# Substitutions in a nanobody against a Parcubacteria antirepressor domain

The target was an antirepressor protein C-terminal domain-containing protein from the Parcubacteria group.

Target sequence: MDDNLENRVKELEDRVKILEAGLVESVRTTTVIHPDNRVNFLEFLGQKKLDDDVKRTLAIAYWLDYFEKVDSFNVSDIEKYFRLARYAVPKNLNDKLSMNEKNRHVHPHRVKKGGKKSWYITNKGADFVETKLNKSN

Starting nanobody, numbered sequentially along the chain: EVQLVESGGGQVETGGSLRLSCQASGSTSSIKTMAWFRQRPGKEREFVATIVIFGGFATYGSSVKGRFTISRDNAKSTVYLQMNSLKPEDTAVYYCYARMSGSTSWGQGTQVTVSS

All structures and binding effects here are model predictions, and experiments might show something different.

## Trial 1: K32Y/R99M

The predicted verdict on K32Y/R99M was worse binding. In the parent, the best design so far, Lys32 of CDR1 and Arg99 of CDR3 each formed a salt bridge with target Asp65. The variant could not be placed reliably, perhaps because neither replacement offered that acid a positive charge. The parent was kept.

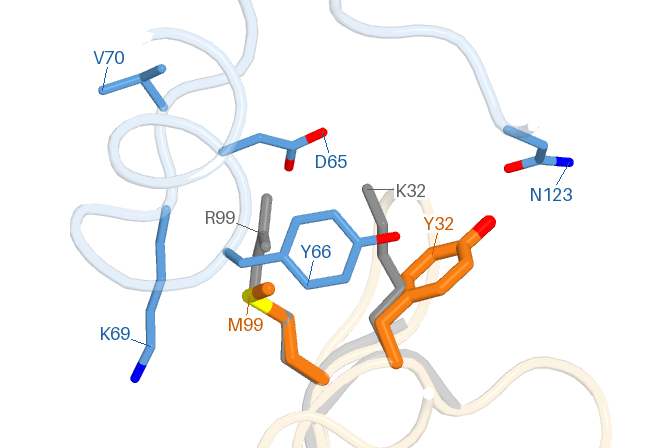
K32Y/R99M, laid onto the parent's pose, is shown near target Asp65, Tyr66 and Lys69, with old side chains gray, new ones orange and target residues blue. Here and below, any dashes link polar atoms that lie close in one sampled model; the description keeps to bonds found in a majority of the models.

## Trial 2: T33S/V52T

The T33S/V52T variant lost predicted affinity and was dropped. Thr33 in CDR1 had rested against target Tyr66, and Val52 in CDR2 against Tyr66 and Phe67. No dependable pose emerged. Removing one methyl group and swapping another for a hydroxyl may have left those rings poorly covered.

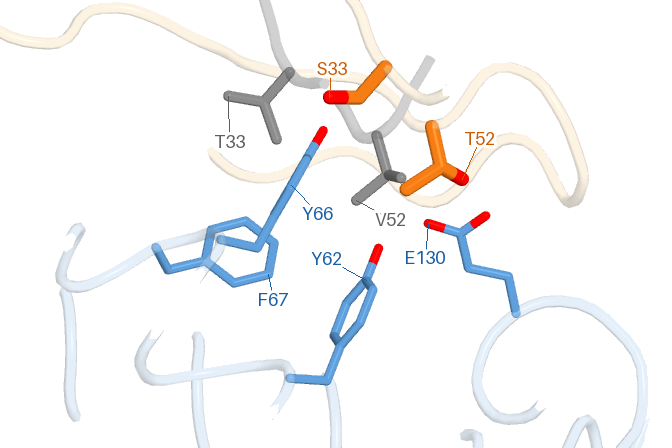
T33S/V52T is shown with target Tyr66 and Phe67.

## Trial 3: F54A/G55R

Changing CDR2 by F54A/G55R had no net effect on modelled binding. Both original residues had only grazed target Glu130. Ala54 made no lasting contact, while Arg55 formed salt bridges with target Asp127 and Glu130. The pose shifted, and binder Thr50 gained a hydrogen bond to target Lys69. These additions brought no clear benefit, so the parent stayed.

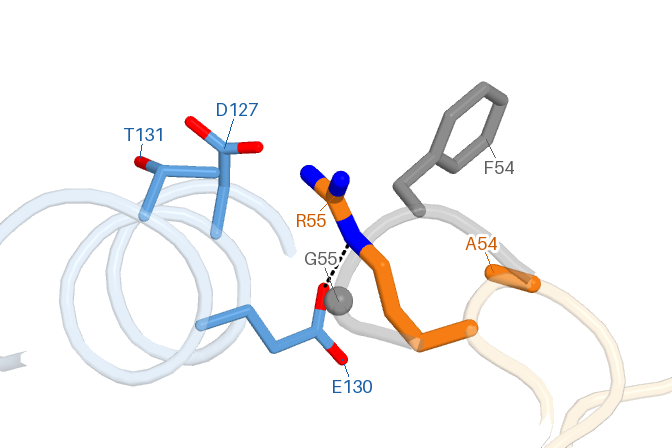
F54A/G55R is shown with target Asp127, Glu130 and Thr131.

## Trial 4: G55E/Y97W

With G55E/Y97W, predicted binding went down. Gly55 had lain beside target Glu130, and Tyr97 in CDR3 had leaned on target Lys69. The variant's placement was uncertain, and it was discarded. Repulsion between glutamates or the bulk of tryptophan could have been responsible.

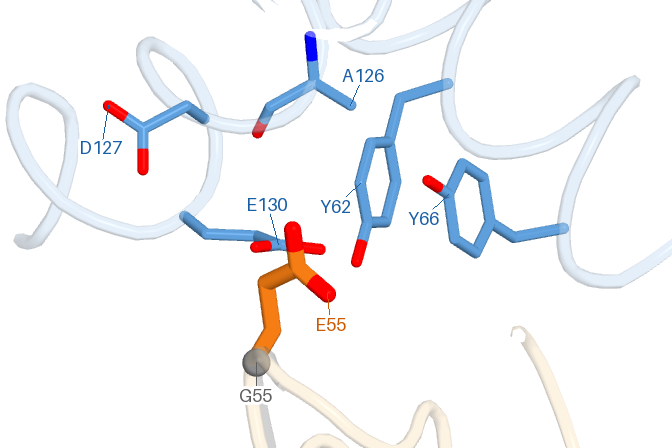
G55E, laid onto the parent's pose, is shown near target Asp127 and Glu130.

## Trial 5: T28I/K32R

Per the model, T28I/K32R moved binding sharply upward, and this variant became the parent. Position 28 in CDR1 made no steady contact before or after. Arg32 gave up lysine's salt bridge to target Asp65 for bridges to Asp127 and Glu130, hydrogen-bonded to Asn123, and packed against Tyr66 and Ala126. Arginine's broad guanidinium group can serve several partners at once, a plausible explanation, although K32R was not tested alone.

As the pose shifted, binder Phe37 and Thr50 reached target Lys69, binder Phe57 met target Glu43, and binder Val52 left target Tyr66.

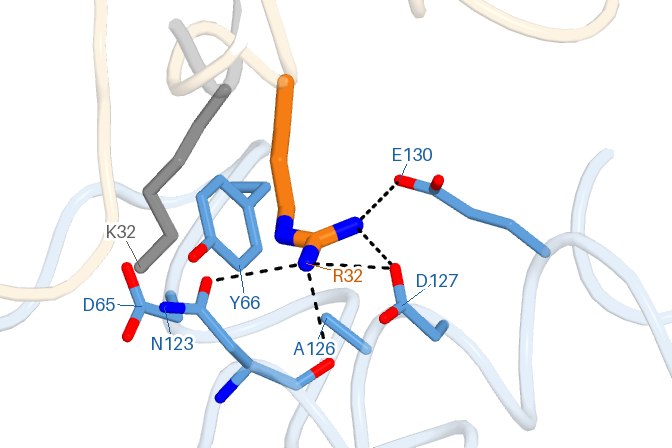
K32R is shown with target Asp65, Tyr66, Asn123, Asp127 and Glu130.

## Trial 6: F54Y/F57V

For F54Y/F57V in CDR2, the computed verdict was much worse binding. Phe54 had merely brushed target Glu130, but Phe57 had nestled against target Glu43, Phe44, Gln47 and Phe67. No convincing pose was found, possibly because valine was too small to cover that partly aromatic surface. Neither substitution was retained.

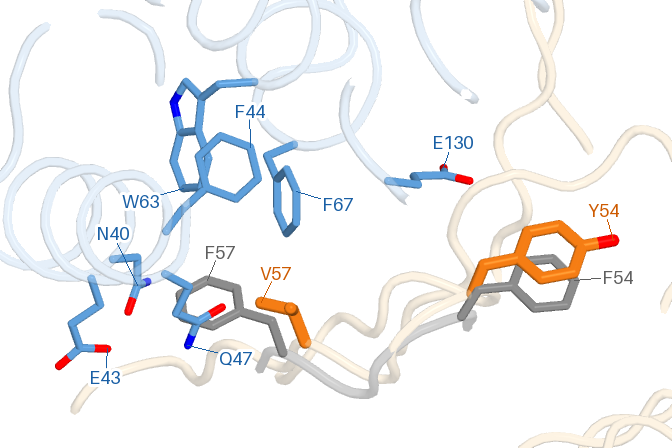
F54Y/F57V is shown with target Phe44, Gln47, Phe67 and Glu130.

## Trial 7: T50N

The T50N variant gained predicted affinity and replaced the parent. Thr50 in CDR2 had touched target Phe67 and hydrogen-bonded to Lys69. Asn50 gave up the packing, kept the bond to Lys69 and added one to the backbone of target Tyr66. An amide can donate and accept hydrogen bonds simultaneously, which probably suited these neighboring partners.

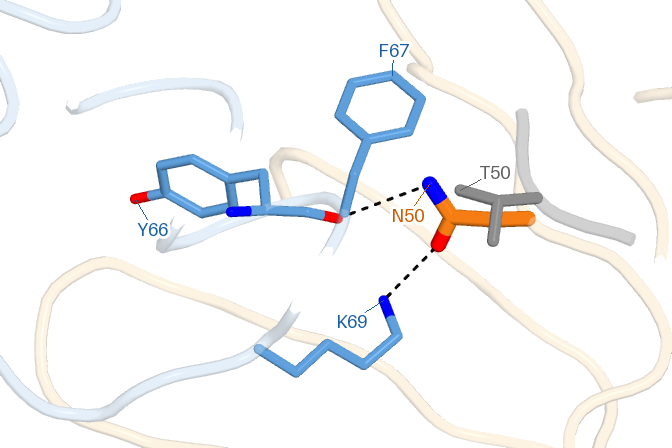
T50N is shown with target Tyr66, Phe67 and Lys69.

## Trial 8: Y97W/M100F

Y97W/M100F in CDR3 severely impaired modelled binding and was rejected. Trp97 still lay against target Lys69, and Phe100, like methionine, only skimmed target Tyr66. However, the pose moved, and binder Asn50 lost its hydrogen bonds to both residues, while binder Arg32 left target Tyr62. New contacts, including bonds from binder Arg32 and Thr33 to the target backbone, apparently did not compensate. The larger rings may have displaced the nanobody.

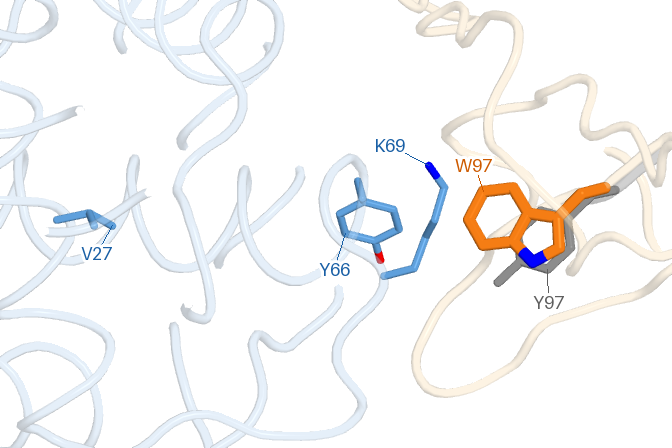
Y97W is shown with target Tyr66 and Lys69.

## Trial 9: F54L/Y97Q

Making F54L/Y97Q raised predicted binding, and both substitutions were carried forward. Phe54 had by now packed against target Glu130 and Thr131, which Leu54 touched only lightly. Gln97 preserved tyrosine's packing against target Lys69 and added a hydrogen bond to it, and binder Thr33 also bonded to that lysine. Better polar partners for its charged tip may explain the gain, though the substitutions were not separated.

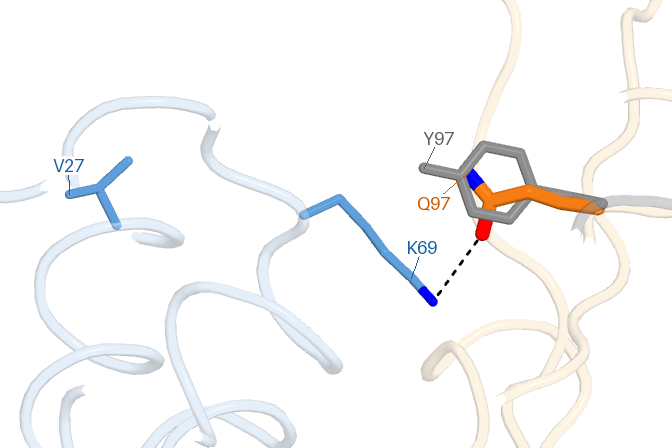
Y97Q is shown with target Val27 and Lys69.

## Trial 10: R32T/T33M

After R32T/T33M, computed binding fell far below that of the parent, which was kept. The variant had no trustworthy pose. Threonine lacked the reach and charge for Arg32's salt bridges to target Asp127 and Glu130, and methionine lacked the hydroxyl Thr33 could offer target Lys69. Either loss could have mattered.

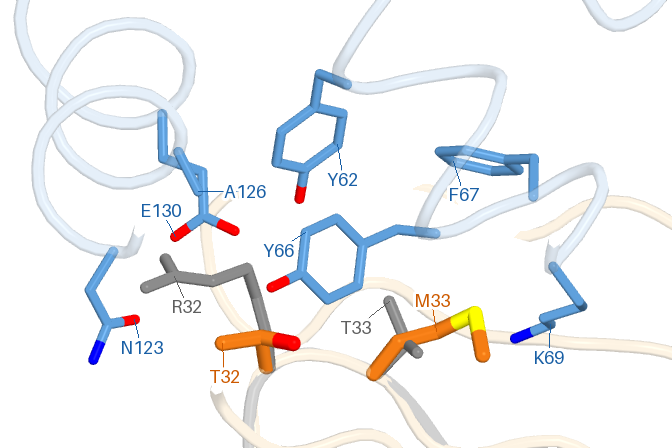
R32T/T33M, laid onto the parent's pose, is shown near target Tyr66, Lys69, Asn123 and Glu130.

## Trial 11: F57Y/T59I

The predicted verdict on F57Y/T59I in CDR2 was steady binding, so the parent stood. Tyr57 held on to target Phe44, Gln47 and Phe67 but lost Glu43. Ile59 packed against target Asn40 and Phe67, as threonine had. Binder Arg32 traded target Tyr62, Ala126 and Asp127 for Asp65 and the Ile121 backbone, and binder Val52 regained target Tyr66. Broadly similar side-chain shapes probably made the pair tolerable.

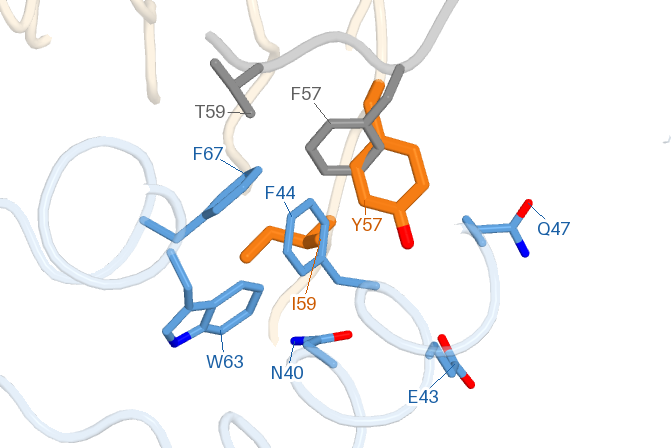
F57Y/T59I is shown with target Asn40, Phe44, Gln47 and Phe67.

## Trial 12: F57W/T59Y

The F57W/T59Y variant lost much of its predicted affinity and was set aside. It could not be positioned with confidence. Phe57 and Thr59 had both rested on target Phe67, so enlarging them together may have crowded the surface between target Asn40 and Gln47.

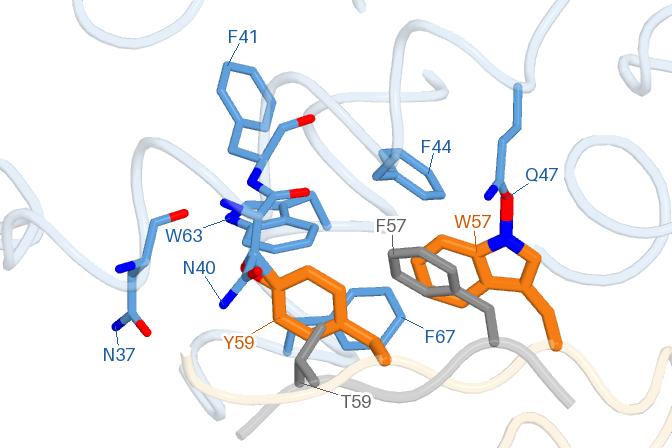
F57W/T59Y is shown with target Asn40, Phe44, Trp63 and Phe67.

## Trial 13: L54W

L54W in CDR2 greatly impaired modelled binding, and leucine was retained. Leu54 had brushed target Glu130 and Thr131, whereas Trp54 brushed only Glu130. So small a change in contacts did not explain the large drop.

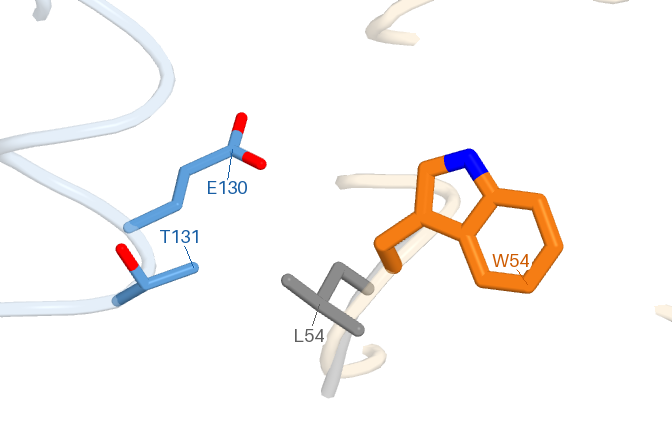
L54W is shown with target Glu130 and Thr131.

## Trial 14: R32I/S101L

With R32I/S101L, expected binding went down steeply, leaving the parent in place. No reliable pose was obtained. Isoleucine could not reproduce Arg32's bonds to target Asn123, Asp127 and Glu130. In CDR3, Ser101 had only skirted target Tyr66, Ile121 and Asn123, and leucine's extra bulk may also have hurt.

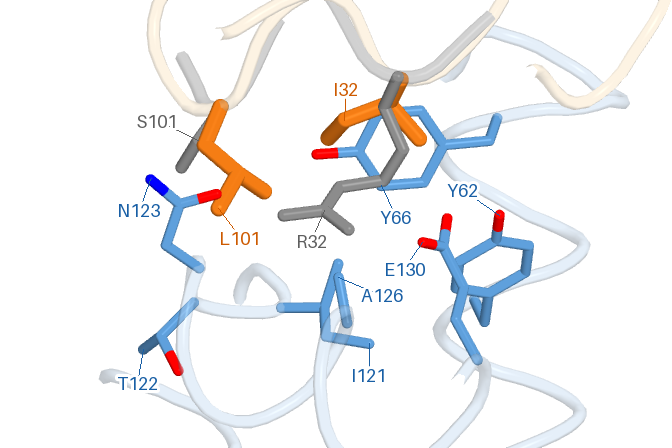
R32I/S101L, laid onto the parent's pose, is shown near target Tyr66, Ile121, Asn123 and Glu130.

## Trial 15: T59S/S101K

Per the model, T59S/S101K moved binding far downward, and it was not adopted. The pose was again unresolved. Serine removed a methyl group where Thr59 had met target Asn40 and Phe67, while Lys101 put a long, charged chain near target Tyr66, Ile121 and Asn123. Their effects could not be told apart.

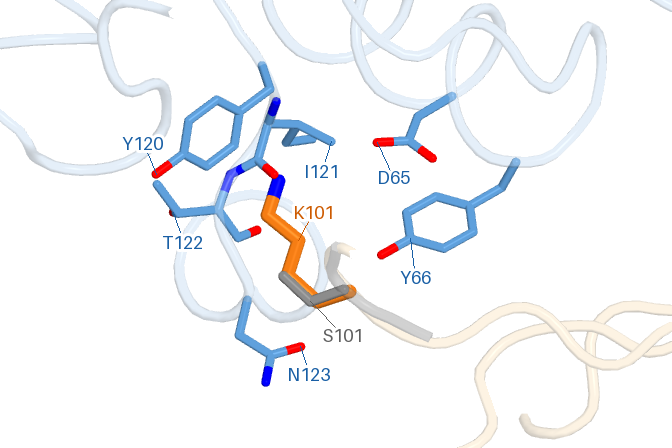
S101K, laid onto the parent's pose, is shown near target Tyr66, Ile121 and Asn123.

## The resulting design

The best design carried T28I/K32R/T50N/F54L/Y97Q. It was predicted to bind far better than the starting nanobody, with a confidently modelled interface.

Final sequence: EVQLVESGGGQVETGGSLRLSCQASGSISSIRTMAWFRQRPGKEREFVANIVILGGFATYGSSVKGRFTISRDNAKSTVYLQMNSLKPEDTAVYYCQARMSGSTSWGQGTQVTVSS

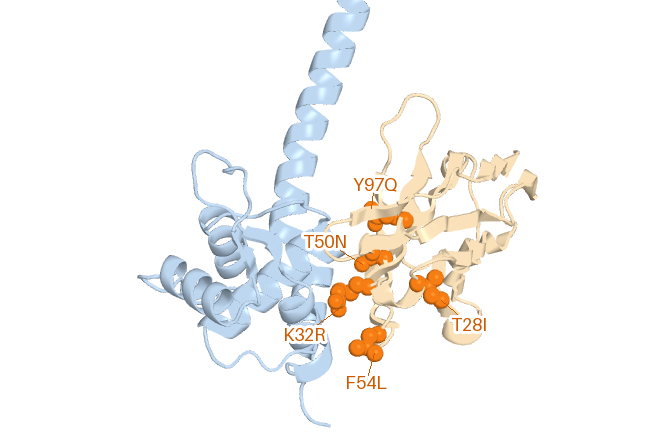
The final complex is shown with the target pale blue, the binder pale orange and the side chains that differ from the start as orange spheres.

## What this target wants from a binder

The predictions favored positive charge facing the target's acids, with binder Arg32 at Asp127 and Glu130, and binder Arg99 at Asp65. Around target Lys69 they favored neutral hydrogen-bonding side chains, namely binder Thr33, Asn50 and Gln97, with framework Phe37 packed alongside. Asn50, which also bonded to the target's Tyr66 backbone, was the only gain isolated by a single substitution.

On the helical surface around target Phe44 and Phe67, they favored phenylalanine or tyrosine at binder position 57, with the branched Val52 and threonine or isoleucine at 59 against Phe67. Framework Tyr60 and Ser62 added contacts with target Asn40 and Asp36.

The predictions argued most directly against tryptophan at binder position 54. Other cautions came from paired substitutions and were less certain: avoid removing the charge at 32 or 99, placing an acid at 55, shrinking 57 or 59 or giving both larger rings, and adding bulk at 97, 100 or 101.